Fitting a nanobody to a putative response regulator

A lysine sits midway along a helical stretch of this target, with an aspartate one turn before it and an arginine one turn after. The target is a putative response regulator from Gammaproteobacteria, possibly a single domain of it, and the binder is a nanobody. Nothing here is measured: all structures and effects come from a prediction model.

Target: MRHINILVAEDQEDKSNAIVSVLRDKYPDVHFEYSVSYSGTAKKIKSQQFDIIILDMSMPNFDPKPGGKPSLKALAGKDIMTKMQYRKVSVPVIVVTQFDIFGRHSDAVSIDKLSVDLKKDFPEIFRGCVYYNTQSKSWEQELLKVTSEIING

Starting nanobody: QVQLQESGGGLVQAGGSLRLSCTTSGLTSSDYAMSWFRQAPGEEREFVGAIERDDDDTDYADSVKGRFTISRDNAKNTFYLQMNSLKTEDTAVYYCAAGEEYFLYSAEDADYWGQGTQVTVSS

Folding the sequences together gives this model.
Amino acid sequence: MRHINILVAEDQEDKSNAIVSVLRDKYPDVHFEYSVSYSGTAKKIKSQQFDIIILDMSMPNFDPKPGGKPSLKALAGKDIMTKMQYRKVSVPVIVVTQFDIFGRHSDAVSIDKLSVDLKKDFPEIFRGCVYYNTQSKSWEQELLKVTSEIING
Amino acid sequence: QVQLQESGGGLVQAGGSLRLSCTTSGLTSSDYAMSWFRQAPGEEREFVGAIERDDDDTDYADSVKGRFTISRDNAKNTFYLQMNSLKTEDTAVYYCAAGEEYFLYSAEDADYWGQGTQVTVSS
Repeated sequence: MRHINILVAEDQEDKSNAIVSVLRDKYPDVHFEYSVSYSGTAKKIKSQQFDIIILDMSMPNFDPKPGGKPSLKALAGKDIMTKMQYRKVSVPVIVVTQFDIFGRHSDAVSIDKLSVDLKKDFPEIFRGCVYYNTQSKSWEQELLKVTSEIING
Repeated sequence: QVQLQESGGGLVQAGGSLRLSCTTSGLTSSDYAMSWFRQAPGEEREFVGAIERDDDDTDYADSVKGRFTISRDNAKNTFYLQMNSLKTEDTAVYYCAAGEEYFLYSAEDADYWGQGTQVTVSS
């Protein structure tokens, strides 16, 4: 039996662990790979095959190095999907995004707008957008819903 | 101010080689992707190839893949397009472009353009 391989492209370790915990609980045989930057994510997608990519919209441009502070890339997830589309890599992508911490609200309208834009721009690969919020468990149910739709067809 | 200047264009026989240069000023290399586009008379500007903003990863149009190579020399603030096995279909004005995307695939996403350099491939 072929195992499902999921790439979790996320620079925040606690968020990555939470995502993995939710998915492993329902799908105990799933294999996970990790990336923490735009550059690292692009390299893994180029060199390996995945069944699902869990993708943050914001990530550092490159992996951390001693003494350096990588720049945050606010549109890293969009640029990953743009590269995938040009290279004809049609792996399903679930976007997991969070609230703008500078006072901007991400509400249902914001999430719907982002989803509409990504579906328009990346119709072959974008499968859904999940709002990550540590104050609620609703994102877990939404993540499982989108994931089950990809796995069960 | 960001400025891009192409050079190295000219007349070359089919099967020959040519190297284009794009000298940049006012760029911080980590902030911009660089791409080459070309435009034949009466046609739309077409993507030729790109080099990633923070890395040396490259992509090429299918029509030039295997024949053209993009590289850069950050010490000289210069990007190159090495064109080998040239065909008459490669005749065009070649433009370098810069954009804030990690890869610049589309002309409408470019923030800066050079003036262009003519490449003519004779049979």

Numbering runs sequentially along each chain, without an antibody scheme. The lysine is target K83, between D79 and R87. The site also includes helical Y38, S39, A42, K46, K78, T82 and Y86, and loop residues N61, F62, K73 and L75. Every change is in the binder, and each variant is made from, and compared with, the best design so far, called the baseline.

We begin with D54A+E101D+Y102Q, spanning CDR2 and CDR3. The starting design has no reliable pose, so the old residues have no assignable contacts. If these changes are introduced, binding is predicted to improve, and they become part of the baseline. A54 rests on target F62, while Q102 lies against target Y38, K73 and D79 and hydrogen-bonds to K73. Alanine plausibly suits an aromatic neighbor better than aspartate does, but no change is isolated, and D101 sits near the like charge of target D79.

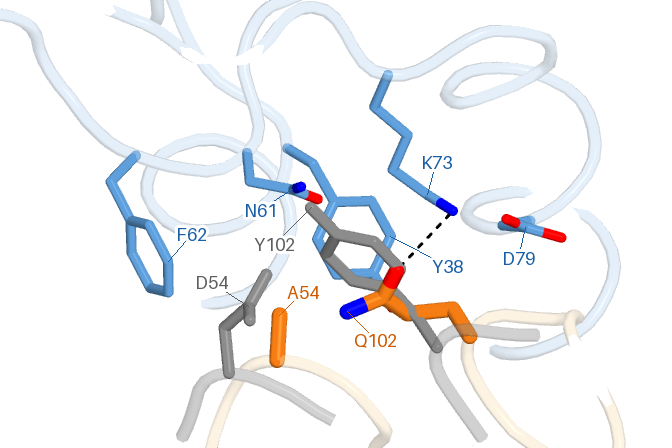
Y102Q and D54A near target Y38, F62, K73 and D79, with old side chains gray, new ones orange and target residues blue. Here and below, any dashes link polar atoms that lie close in one sampled model; only those that persist from model to model count as bonds in the text.

In M34V+F103L+L104I, only F103 of CDR3 starts with a steady contact, on target K83. The variant is likely tighter than the baseline and replaces it. L103 lies against both D79 and K83, while V34 and I104 make no lasting contact. Q102 leaves target Y38, but like-charge approaches of binder R53 to target K73 and binder D101 to target D79 disappear. Relief of that repulsion may explain the gain.

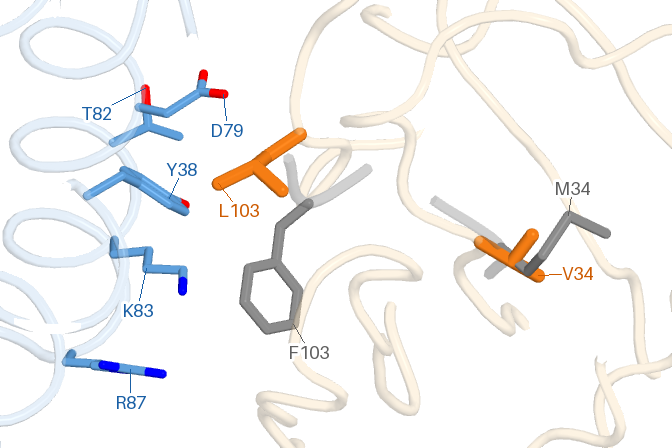
F103L and M34V, with target D79, T82 and K83.

Q102W replaces a CDR3 glutamine that now only grazes target K78 and D79. Relative to the baseline, predicted binding deteriorates sharply. No reliable pose remains. The large, rigid indole may not fit here, so a light contact need not mean spare room.

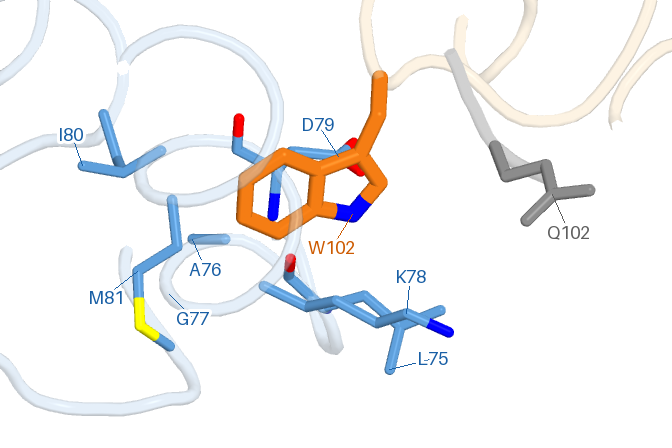
Q102W laid onto the earlier pose, near target L75, K78 and D79.

D57E+L103A+Y105L alters CDR2's D57, salt-bridged to target K46, K83 and R87, along with L103, on D79 and K83, and Y105, on T82 and Y86. The combination is expected to lower affinity greatly. The model cannot place the binder with confidence. Lengthening the acid while shrinking both CDR3 side chains could disturb charge pairing and packing together.

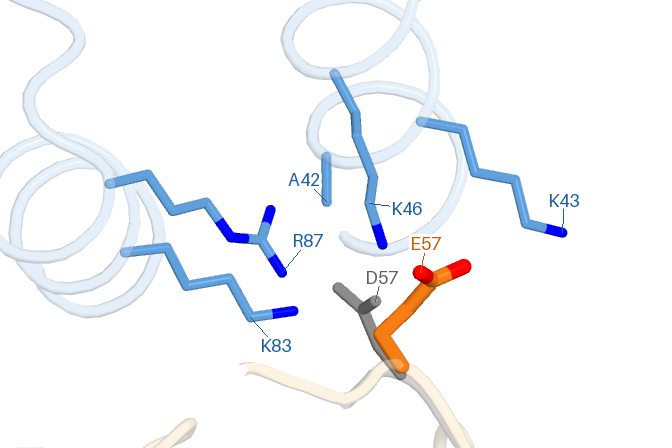
D57E laid onto the earlier pose, near target K46, K83 and R87.

In D31S+E52I+Y105D, CDR1's D31 starts paired with target K73. CDR2's E52 lies against target Y38 and K83, hydrogen-bonding to the first and salt-bridging to the second, with D79 nearby. Y105 covers T82 and Y86. If these changes are made, modelled binding weakens greatly. Again no dependable pose emerges. Neither serine nor isoleucine can form a salt bridge, and aspartate offers little packing surface, so any of them could contribute.

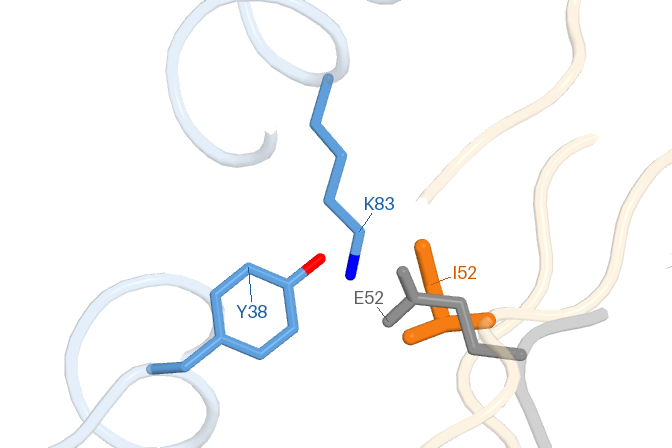
E52I laid onto the earlier pose, beside target Y38 and K83.

D101G+Q102F+L103F rewrites part of CDR3, where D101 brushes target L75, Q102 brushes K78 and D79, and L103 rests on D79 and K83. This variant is likely looser than the baseline. The pose shifts: G101 grazes D79, F102 meets Y38, N61 and D79, and F103 keeps only K83. Accommodating the rings may cost more than their packing returns.

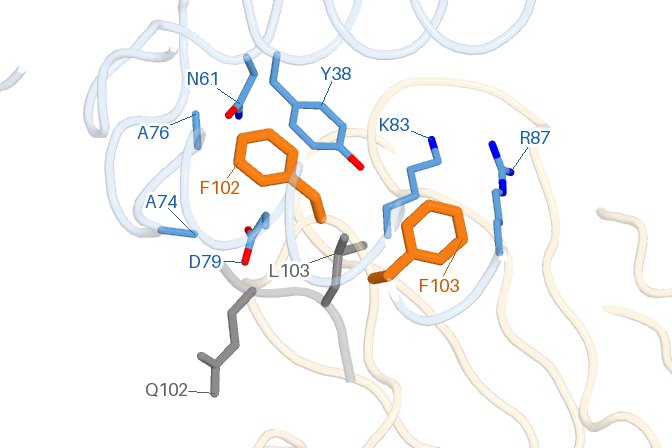
Q102F and L103F with the old binder laid onto the new pose, near target Y38, N61, D79 and K83.

E52D shortens by one methylene the acid that engages target Y38 and K83 and sits near D79. Against the baseline, predicted binding improves greatly, and the change is carried forward. D52 keeps the hydrogen bond, the salt bridge and the packing, but no longer crowds the negative charge of D79. Binder D55 now meets target S39, and L103 trades its packing on D79 for a backbone hydrogen bond. The shorter acid seems to keep the attraction while shedding the repulsion.

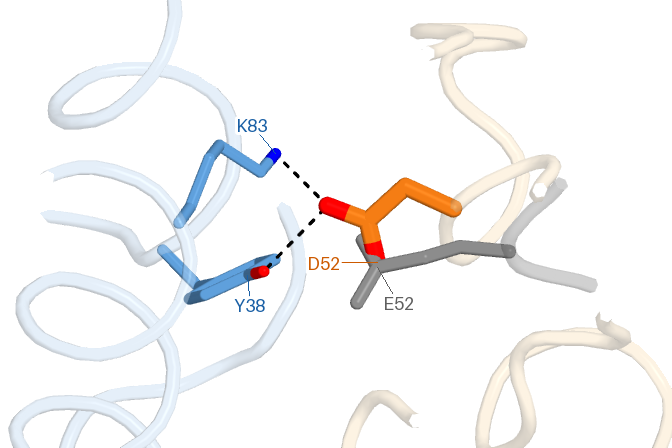
E52D beside target Y38 and K83.

D57G+S106K+D111A changes the acid that pairs with target K46, K83 and R87, plus two CDR3 residues without steady contacts. It is expected to lower affinity. None of the new residues holds on to the target. The lost salt bridges are the likeliest cause, though this variant alone cannot establish that.

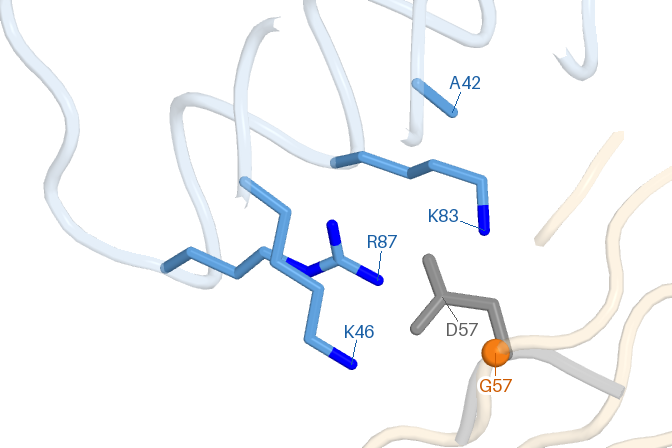
D57G near target K46, K83 and R87.

D52Y+R53L+D57Y lies wholly in CDR2. D52 engages target Y38 and K83, and D57 the basic cluster of K46, K83 and R87. R53 lies on target Y38, hydrogen-bonds to it and to N61, and pairs with D79. With these changes, binding is predicted to weaken severely. No trustworthy pose is found, probably because bulky neutral groups replace charges that complement the target.

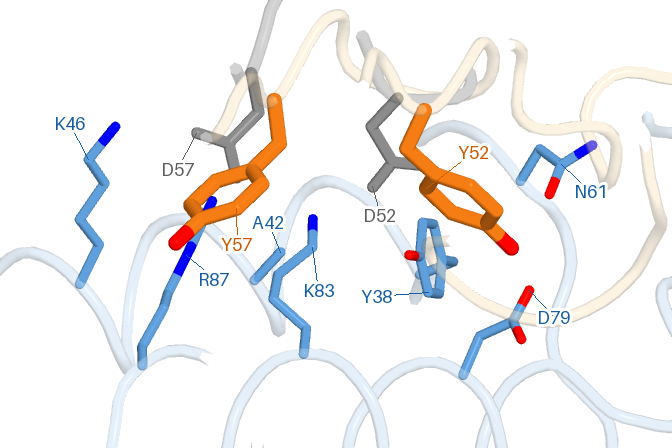
D52Y and D57Y laid onto the earlier pose, near target Y38, K46, K83 and R87.

D52E+A54D+D101G changes D52, against target Y38 and K83, A54, on F62, and D101, which skims K73, L75 and D79. The variant is likely much looser than the baseline. E52 keeps its polar contacts but stops packing on K83, and the D55 contact with S39 and the L103 backbone bond both go. D54 stays on F62, and it and Q102 gain hydrogen bonds to target N61. These evidently do not compensate, and undoing E52D is the main suspect.

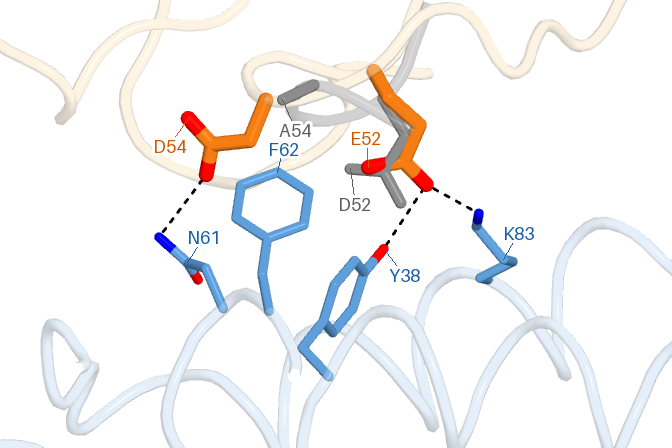
D52E and A54D near target Y38, N61, F62 and K83.

S29V changes a CDR1 serine with no steady target contact. Relative to the baseline, computed binding deteriorates. V29 makes no lasting contact either, while binder R53 gains packing on target K73 and D101 a backbone hydrogen bond to it. The contacts do not explain the loss.

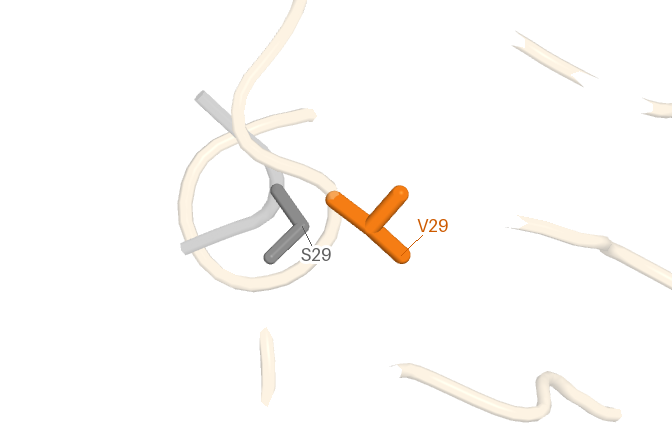
S29V, with no target residue close enough to draw.

In S30W+R53M+D57Y, S30 of CDR1 starts out grazing target N61 and F62, R53 engages Y38, N61 and D79, and D57 faces the basic cluster. The set is expected to lower affinity greatly. The pose becomes uncertain. Methionine has much of arginine's reach but lacks its charge and hydrogen-bond donors, and tyrosine cannot stand in for D57's charge; either could be responsible, as could the tryptophan.

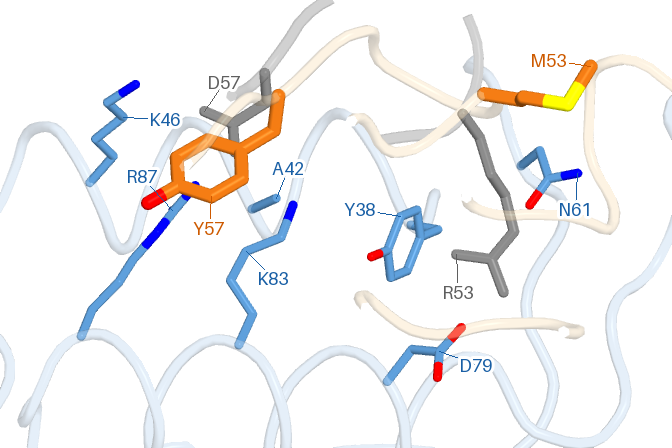
D57Y and R53M laid onto the earlier pose, near target Y38, K46, D79, K83 and R87.

D31M+D52E+T58E changes D31, now only brushing target N61 and K73, D52, on Y38 and K83, and CDR2's T58, brushing R87. If these are introduced, predicted binding weakens greatly. M31 has no steady contact, and E58 merely grazes K46 and R87. Binder Y32 gains packing on K73 and L103 on D79, but E52 and Y105 both stop packing on K83. Once more the longer acid accompanies a large loss, suggesting that its length is a poor fit.

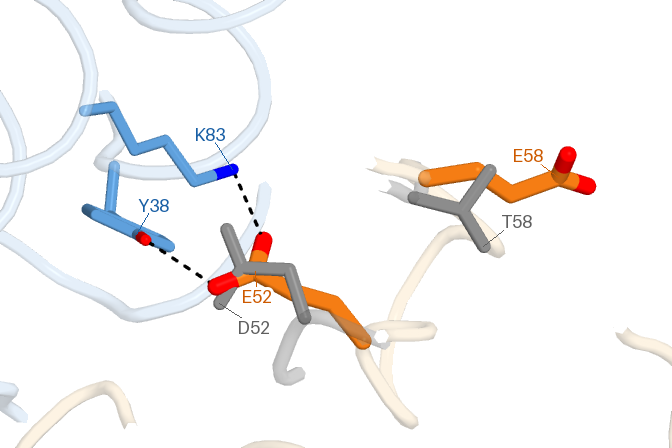
D52E and T58E, with target Y38 and K83.

In T58R+L103I+Y105W, T58 starts at the edge of target R87, L103 rests on K83 with its backbone bonded to D79, and Y105 covers T82, K83 and Y86. The variant is likely far looser than the baseline. The pose shifts. W105 keeps the same partners and R58 still grazes R87, but I103 only skims Y38 and K83, and binder D55 and D59 stop packing on S39 and R87. Isoleucine's branching, tryptophan's bulk or the added positive charge could each unsettle the fit.

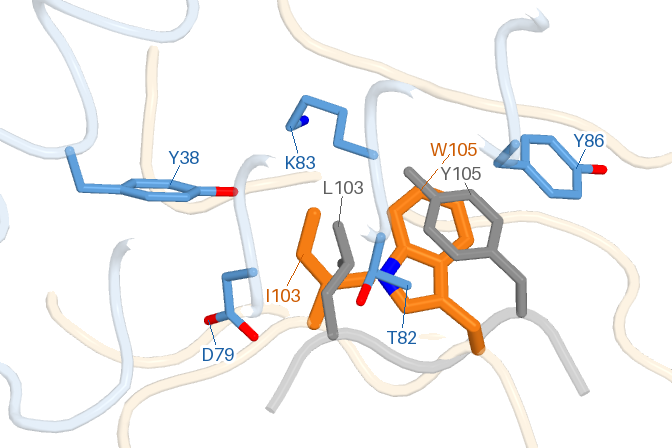
Y105W and L103I near target D79, T82, K83 and Y86.

D57Y+T58Q+Q102R changes D57 at the basic cluster, T58 beside target R87, and Q102 beside K78 and D79. Compared with the baseline, modelled binding deteriorates sharply. No reliable pose survives, as with every variant containing D57Y, though that change never appears alone. Removing an acid and adding an arginine probably suits this lysine-rich surface poorly.

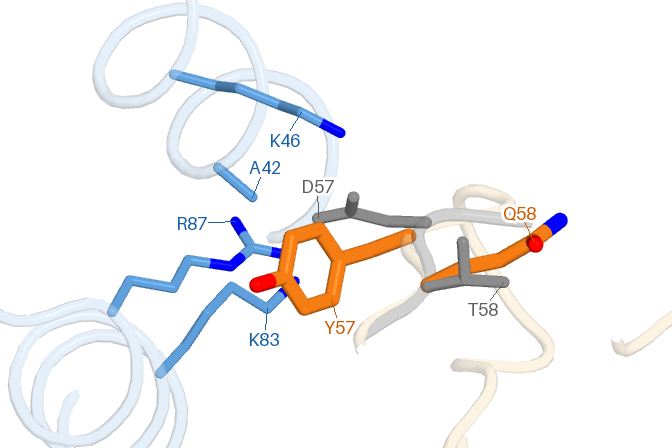
D57Y and T58Q laid onto the earlier pose, near target K46, K83 and R87.

D57G alone removes the side chain paired with target K46, K83 and R87. It is expected to lower affinity. G57 makes no steady contact, while binder D55 picks up a salt bridge to K83 and L103 packs against D79. This isolates D57's contribution and suggests that a neighboring acid cannot fully take over its job.

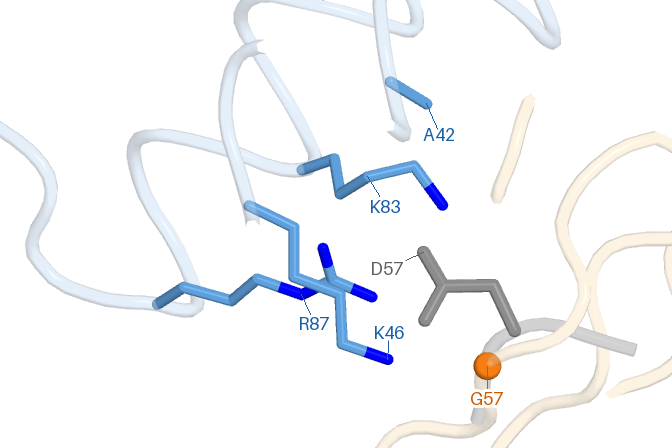
D57G beside target A42, K46, K83 and R87.

S30V+D31Y+Y105N changes S30 and D31, which lightly touch target N61 and, respectively, F62 and K73, together with Y105 on T82, K83 and Y86. If these are introduced, binding is predicted to weaken. The binder adopts a different pose, with V30 on Y86, N105 on F62 and Y31 on T82, K83 and Y86. The new tyrosine takes over the old one's patch, hinting that this surface favors an aromatic ring.

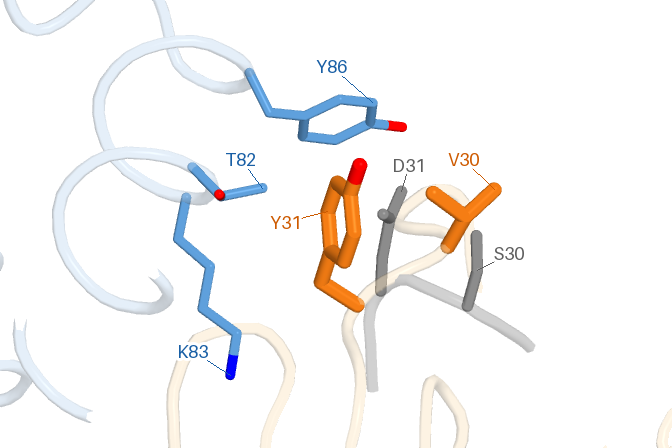
D31Y and S30V with the old binder laid onto the new pose, near target T82, K83 and Y86.

A107E changes a CDR3 alanine with no steady target contact. The variant is likely looser than the baseline. E107 finds no partner, although binder R53 and D101 gain contacts with target K73, as they do with S29V. The contacts offer no clear reason for the decline.

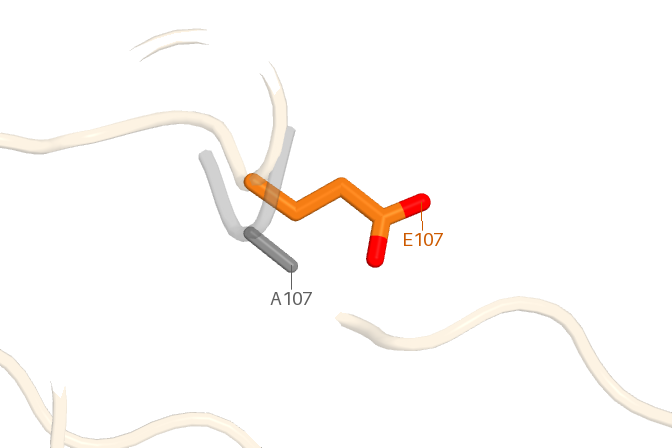
A107E, with no target residue near enough to draw.

The best design overall is therefore M34V+E52D+D54A+E101D+Y102Q+F103L+L104I. It has a confidently modelled interface and is predicted to bind far better than the start.

Final nanobody: QVQLQESGGGLVQAGGSLRLSCTTSGLTSSDYAVSWFRQAPGEEREFVGAIDRADDDTDYADSVKGRFTISRDNAKNTFYLQMNSLKTEDTAVYYCAAGEDQLIYSAEDADYWGQGTQVTVSS

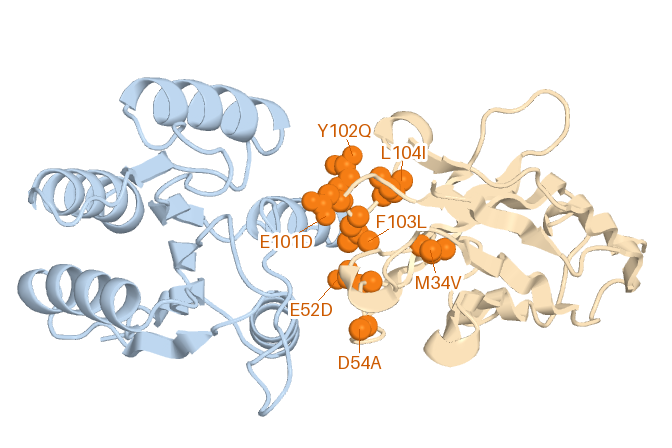
The whole final complex, with the target pale blue, the binder pale orange and side chains that differ from the start as orange spheres.

What does this target want? The predictions favor a CDR2 with precisely placed charges: a short acid at binder position 52 for target Y38 and K83, and aspartate at 57 for K46, K83 and R87. Single changes support both choices. The modelled contacts also favor R53 for target Y38, N61 and D79, and D59 for R87, with A54 on target F62 and D55 on S39.

Around these charges, the predictions favor leucine at binder 103, on target K83 with its backbone bonded to D79, and tyrosine at 105, across T82, K83 and Y86. Framework residues F47 and Y60 also hold target Y86, by packing and through the backbone respectively. The predictions disfavor a longer acid at 52, loss of the charge at 57, tryptophan in place of glutamine at 102, and acids crowded against target D79. They also counsel care away from the interface, since changes at binder 29 and 107 lower predicted affinity without any steady contact of their own.